Fitting a helical minibinder to a thiamine-binding protein domain

The site on this target, a thiamine-binding protein domain-containing protein, posed a problem of mixed chemistry. Its helices and an adjoining loop offered small hydrophobic patches among glutamines and charged side chains. Water already suits such polar groups, so a binder that covers them has to compensate for the water it displaces.

Target sequence: MAIVEVTITPLGTGTPSVSHYVAEVHKVLEQAPEALKYQLTPMSTIIEGELQDILSVIQRMHEVPFEKGALRVSTSIKIDDRRDKKASMEQKLKSVQEKL

Starting minibinder, 93 residues: SEARDEALYEGFKADFQRLLADFRARAERVSSPGELERLYRRFERRLVALAARVERAISGEEGREAMRHRAKYAANSLNFNYKYARARRFPNQ

In silico complex, binder last:
């Protein structure tokens, strides 16, 4: 399981609004067939799931601005890949209990 | 109806997720890139058949086009998983 932060920035579109591209990129996540959890933030999109599924979805998200007429896209990806299942499960449960 | 179509899309999503999990499990057991490619081709055919069955159950052309779009995403996902497994298991082959 991985948690990934992704930011997709269309460049050289000739318009000041990127909100149009954000809406269409969000639709990719909404319609994704992969088993993913995601959350939109003002600065980025957070995606949780199997790393190969997340990367597959990001590739499709990256293409959306090109399909809408952008000629350049800058995509930033930060991956936190946790594979220590026992420690992760214990830390997650302990963290939830301490915050209650 | 729209509610029936949504149930069909959700069923496709669940079936695809099972198909993908099965592909990943079998991909760990292959011993060559040729074997992996043959496994991928079998799963690609299974996905095509699954998508076609769901599309036939949808009554409106707009809904069928939406299903074709979802099937395209699923096919891209399976192909990506194949390439990911190949690069990881058989580097430089």
């Amino acid at each position: 399981m991985a948690i990934v932060e992704v930011t997709i920035t269309p460049l050289g579109t000739g318009t000041p609004s990127v909100s149009h591209y954000v809406a269409e990129v969000h639709k990719v996540l909404e319609q994704a067939p992969e088993a993913l959890k995601y959350q939109l933030t003002p600065m980025s999109t957070i995606i949780e799931g199997e790393l190969q599924d997340i990367l597959s979805v990001i590739q499709r998200m990256h293409e959306v601005p090109f399909e809408k007429g952008a000629l350049r896209v800058s995509t930033s990806i930060k991956i936190d890949d946790r594979r220590d299942k026992k420690a992760s499960m214990e830390q997650k449960l302990k963290s939830v209990q301490e915050k209650l | 109806s729209e509610a029936r179509d949504e149930a069909l899309y959700e069923g496709f999503k669940a079936d695809f997720q099972r198909l993908l999990a099965d592909f990943r499990a079998r991909a760990e057991r292959v011993s060559s890139p040729g074997e992996l490619e043959r496994l991928y081709r079998r799963f690609e055919r299974r996905l095509v058949a699954l998508a076609a069955r769901v599309e036939r159950a949808i009554s409106g052309e707009e809904g069928r086009e939406a299903m074709r779009h979802r099937a395209k995403y699923a096919a891209n996902s399976l192909n990506f998983n194949y390439k990911y497994a190949r690069a990881r298991r058989f580097p430089n082959q």

The structures and effects on binding described here were computed rather than measured, and are best taken as plausible guesses.

In the binder's first helix, Lys13, Phe16 and Gln17 met the target loop around Pro33, while Arg24 formed a salt bridge with target Asp53. In its third helix, Tyr73, Phe80 and Tyr84 lay against the target's helices, and Ser77 hydrogen-bonded to target Glu34. Each trial mutated the best design so far and was compared with it, and only predicted improvements were carried forward.

1. Asn76 to Arg, Phe80 to Leu and Tyr84 to Phe gave a predicted loss. Binder Phe80 had rested on target Gln52, Leu55, Ser56 and Gln59, Tyr84 on target Gln52, and Asn76 had grazed target Ser56 and Arg60. The variant could not be placed reliably, and no single mutation could be blamed.

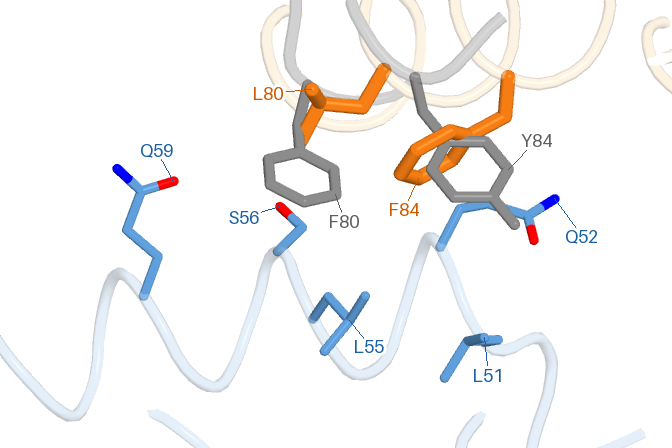
Phe80 to Leu and Tyr84 to Phe near target Gln52, Leu55, Ser56 and Gln59, with old side chains gray, new ones orange and target residues blue. In every panel, a dashed line is a polar contact in that particular model; the text follows the consensus of the predictions, so the two can differ.

2. With Arg24 to Leu, Tyr73 to Met and Tyr84 to Gln, predicted affinity was lower. Leucine could not keep the salt bridge to target Asp53, and methionine lacked the ring that had covered target Val28, Gln31, Pro33 and Arg60. The ring against target Gln52 went too. Any of these may have mattered, as the new arrangement was uncertain.

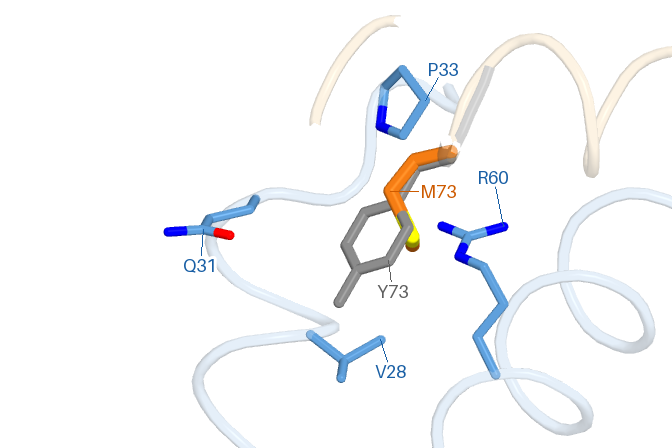
Tyr73 to Met, overlaid on the earlier design's pose, with target Val28, Gln31, Pro33 and Arg60.

3. Tyr84 to Phe alone was expected to make a weaker binder. It removed only the hydroxyl from the ring lying on target Gln52, yet no dependable complex emerged. That polar group may have helped in the starting design, though it had shown no hydrogen bond to the target.

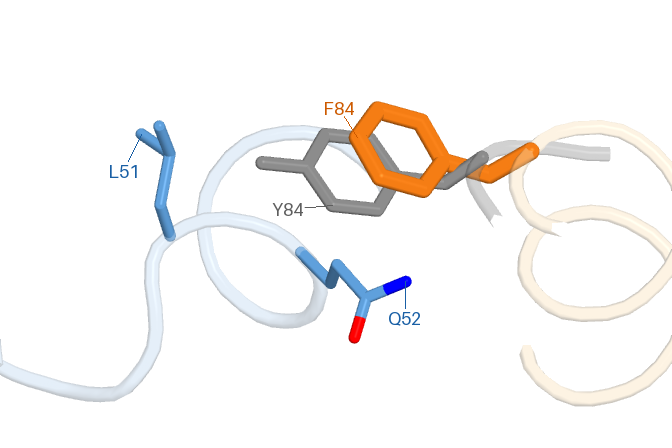
Tyr84 to Phe beside target Leu51 and Gln52.

4. For Arg18 to Ala, Lys72 to Arg and Arg86 to Phe, the predicted effect was negative. Neither position 18 in the first helix nor the other two in the third had steadily touched the target. The variant's placement was unresolved, and contacts did not explain the loss.

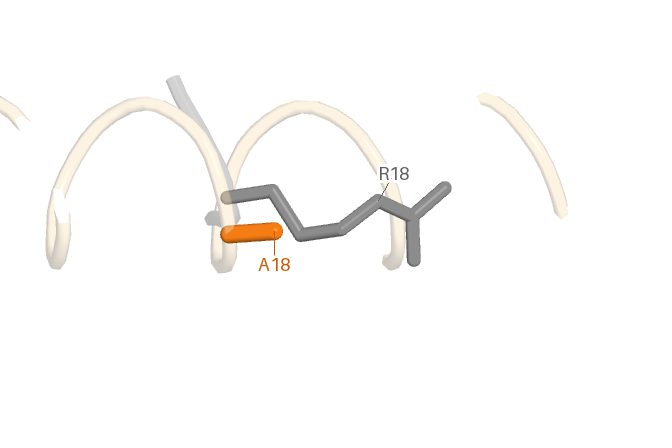
Arg18 to Ala, with no target residue near enough to draw.

5. After Arg24 to Pro, Ser77 to Pro and Phe80 to Tyr, predicted affinity decreased. The prolines removed the partners of target Asp53 and Glu34 and, lacking a backbone amide hydrogen, may have disturbed both binder helices. Tyrosine added a hydroxyl to the ring that had met target Leu55. No trustworthy structure was available to check these ideas.

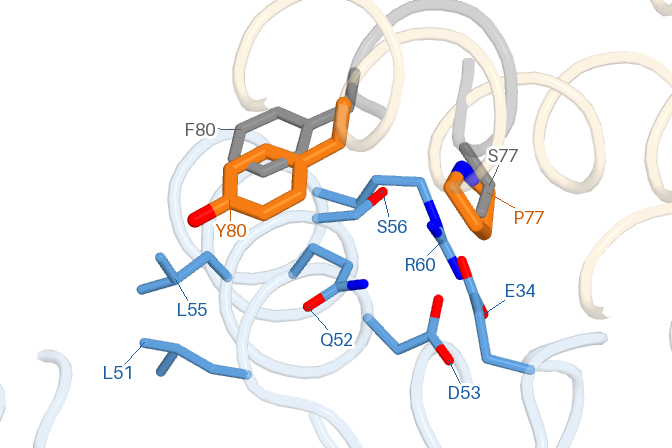
Phe80 to Tyr and Ser77 to Pro, overlaid on the earlier design's pose, near target Glu34, Gln52, Leu55 and Ser56.

6. Lys13 to Met, Arg24 to Leu and Phe80 to Arg brought a predicted loss. Binder Lys13 had leaned on target Pro33. Giving up the salt bridge to target Asp53, or putting a charge beside target Leu55, could each have been costly, but how this variant would sit remained unclear.

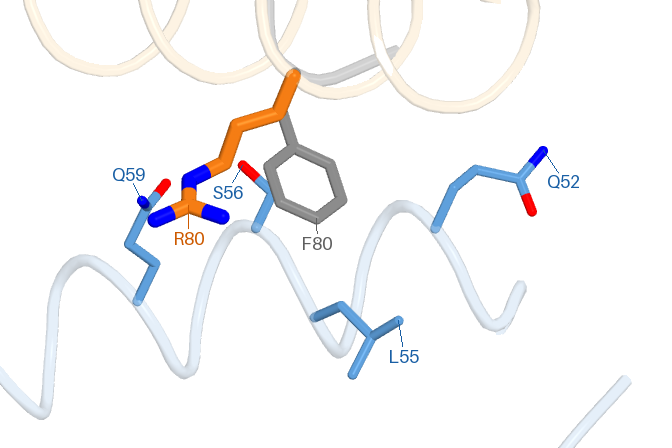
Phe80 to Arg, overlaid on the earlier design's pose, with target Gln52, Leu55, Ser56 and Gln59.

7. The variant with Arg70 to Ala, Asn76 to Phe and Phe80 to Tyr was expected to be a weaker binder. Binder Arg70 had no lasting contact, while the other two positions both bordered target Ser56. Larger side chains there may have crowded the interface, although the modelled complex was too uncertain to show it.

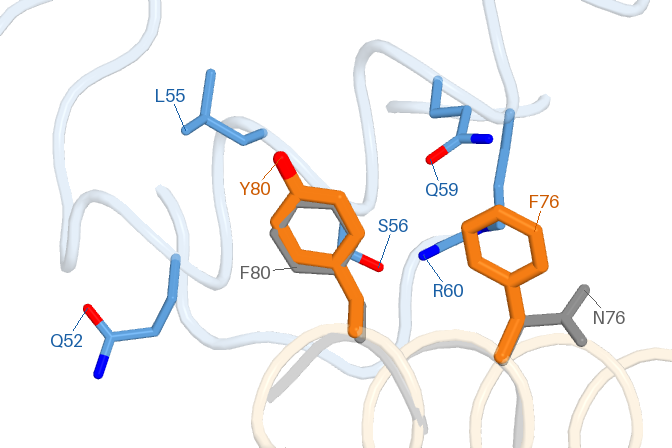
Phe80 to Tyr and Asn76 to Phe near target Leu55, Ser56, Gln59 and Arg60.

8. Arg70 to Thr, Ala74 to Gly and Tyr84 to Phe left predicted affinity about the same. Binder Thr70 hydrogen-bonded to the backbone of target Gln31 and lay against target Pro33, which Gly74, like alanine, only brushed. Binder Phe84 stayed on target Gln52. Contacts elsewhere came and went, perhaps cancelling out, and the starting design was retained.

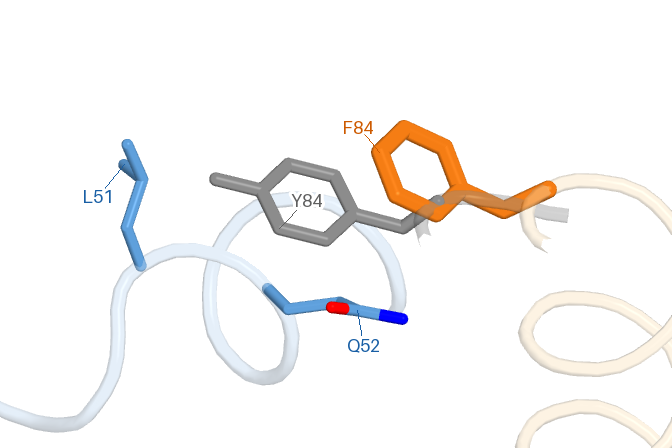
Tyr84 to Phe with target Leu51 and Gln52.

9. Ala66 to Asn lowered predicted affinity. This third-helix alanine had made no steady contact, and the variant found no clear position on the target, so contacts offered no explanation. Asparagine favors helices less than alanine does, which may have mattered in this background.

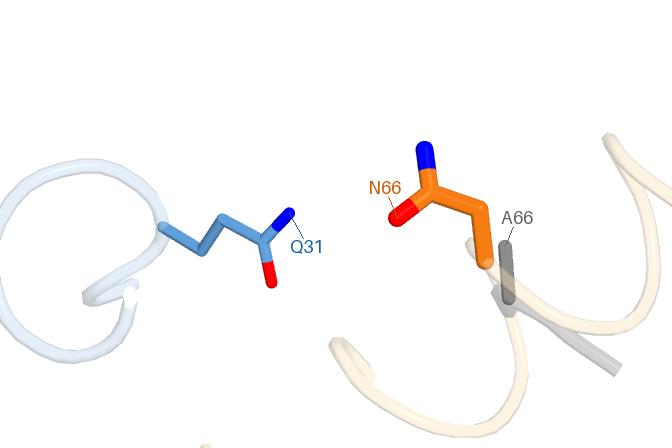
Ala66 to Asn near target Gln31.

10. Asn76 to Asp gave a predicted gain and was carried forward. Where asparagine had only skimmed target Ser56 and Arg60, aspartate settled against that arginine. A negative charge of nearly the same shape plausibly suited this positive neighbor. Binder Arg70 and Ala74 also closed onto target Gln31 and Pro33, respectively, although some packing against target Gln52 and Glu34 was lost.

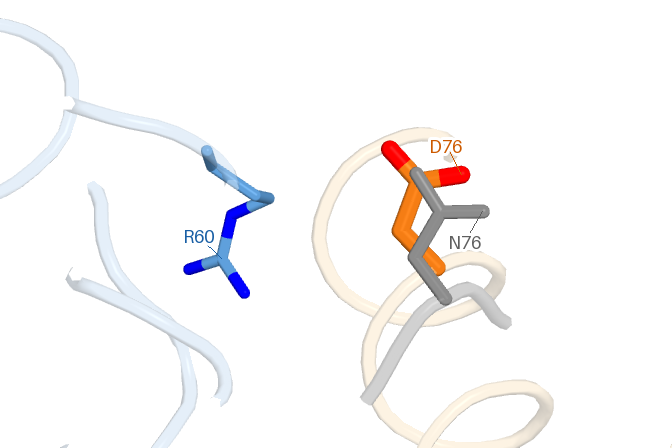
Asn76 to Asp beside target Arg60.

11. For His69 to Tyr, the predicted effect was roughly neutral. Both rings at this third-helix position made only glancing contact with target Gln31, so the exchange apparently added little. Histidine stayed.

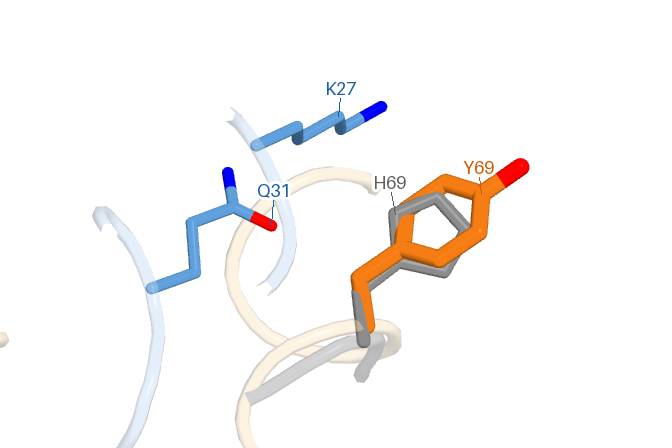
His69 to Tyr near target Lys27 and Gln31.

12. With Leu20 to Val, Arg24 to Val and Tyr73 to Gln, predicted affinity was far lower. Binder Leu20 had grazed target Asp53, and Arg24 had paired with its charge. Valine could not replace that pairing, nor was glutamine likely to match tyrosine's broad coverage around target Val28 and Pro33. No reliable fit emerged, and the mutations' shares were unknown.

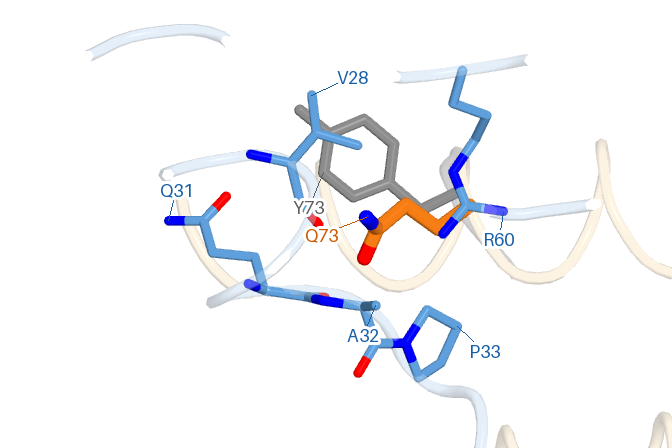
Tyr73 to Gln, overlaid on the earlier design's pose, with target Val28, Gln31, Pro33 and Arg60.

13. Ala74 to Tyr caused a large predicted loss. The alanine's methyl group had sat directly against target Pro33. There was probably no room for an aromatic ring, though the variant's geometry could not be established.

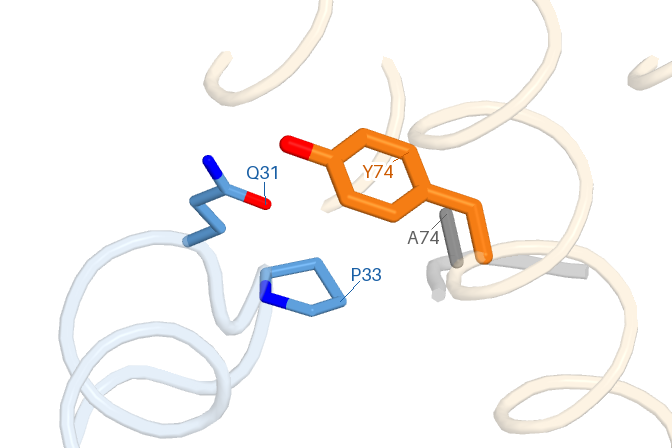
Ala74 to Tyr beside target Gln31 and Pro33.

14. With His69 to Arg, predicted affinity increased greatly, and the mutation joined Asp76 in the best design so far. Histidine had scarcely reached target Gln31, whereas arginine hydrogen-bonded to it and lay along target Lys27. This brought like charges close together, but the bond and packing afforded by a long, flexible side chain apparently outweighed the repulsion.

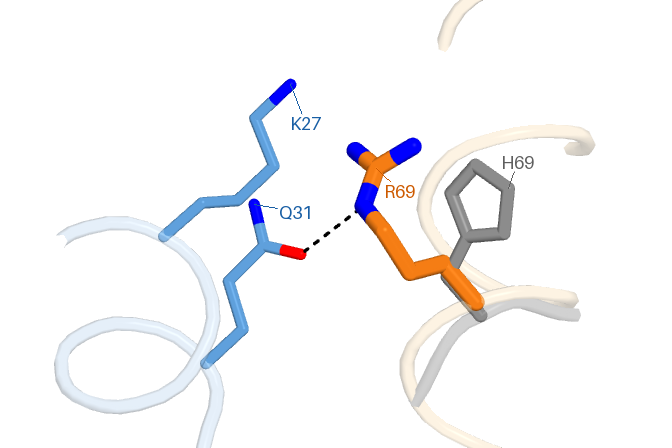
His69 to Arg near target Lys27 and Gln31.

15. Ala66 to Asn, Lys72 to Arg and Tyr84 to Phe had a positive predicted effect, and all were kept. Contacts did not explain it: as before, binder position 66 brushed target Gln31, position 72 had no steady partner, and position 84 rested on target Gln52. None could be credited individually. Asn66 and Phe84 had each been a predicted loss alone in the starting design, suggesting that their effects depended on the surrounding sequence.

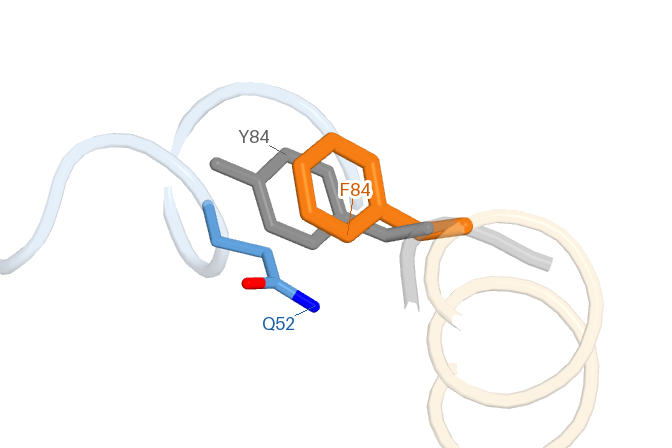
Tyr84 to Phe beside target Gln52.

16. Phe80 to Asn was expected to make a much weaker binder. The ring's packing against target Leu55, Ser56 and Gln59 gave way to a hydrogen bond with that serine. Binder Arg69 and Asp76 also lost their packing against target Lys27 and Arg60. New contacts, including a hydrogen bond from binder Asn81 to target Asp53, seemingly could not make up for the lost nonpolar surface.

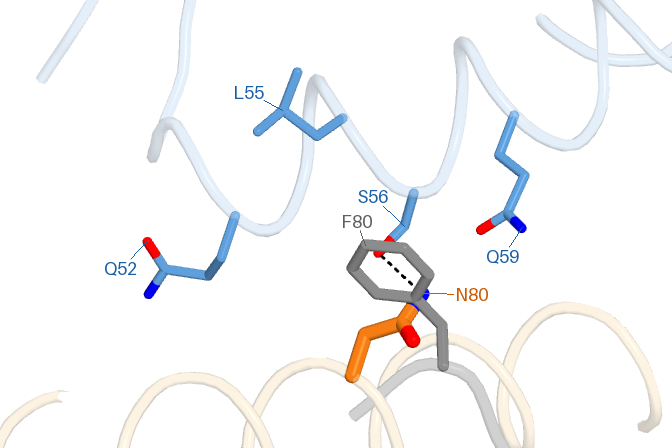
Phe80 to Asn with target Gln52, Leu55, Ser56 and Gln59.

The best design overall came from trial 15 and had far higher predicted affinity than the start. It carried Ala66 to Asn, His69 to Arg, Lys72 to Arg, Asn76 to Asp and Tyr84 to Phe.

Final sequence: SEARDEALYEGFKADFQRLLADFRARAERVSSPGELERLYRRFERRLVALAARVERAISGEEGRENMRRRARYAADSLNFNYKFARARRFPNQ

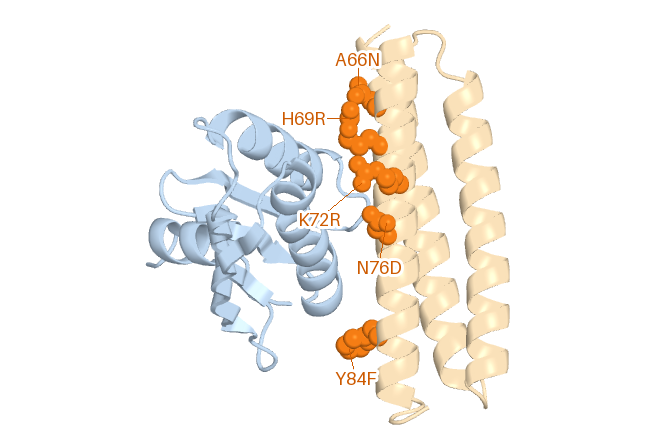
The final complex, with the target pale blue, the binder pale orange and side chains that differ from the start shown as orange spheres.

For this target, the predictions favored a third helix that combined polar partners with close packing. Single mutations supported a long hydrogen-bond donor, Arg69, at target Gln31; a small Ala74 at target Pro33; an acidic Asp76 at target Arg60; and a hydrophobic Phe80 over target Leu55, Ser56 and Gln59. The binder's aromatic Tyr73 and the salt bridge from its Arg24 to target Asp53 also looked worth keeping, though they were changed only in combinations. Binder Lys13, Phe16, Gln17 and Ser77 held the target loop in the final model. The predictions argued against bulk at binder position 74, a small polar residue at 80 and, less directly, prolines within the contacting helices.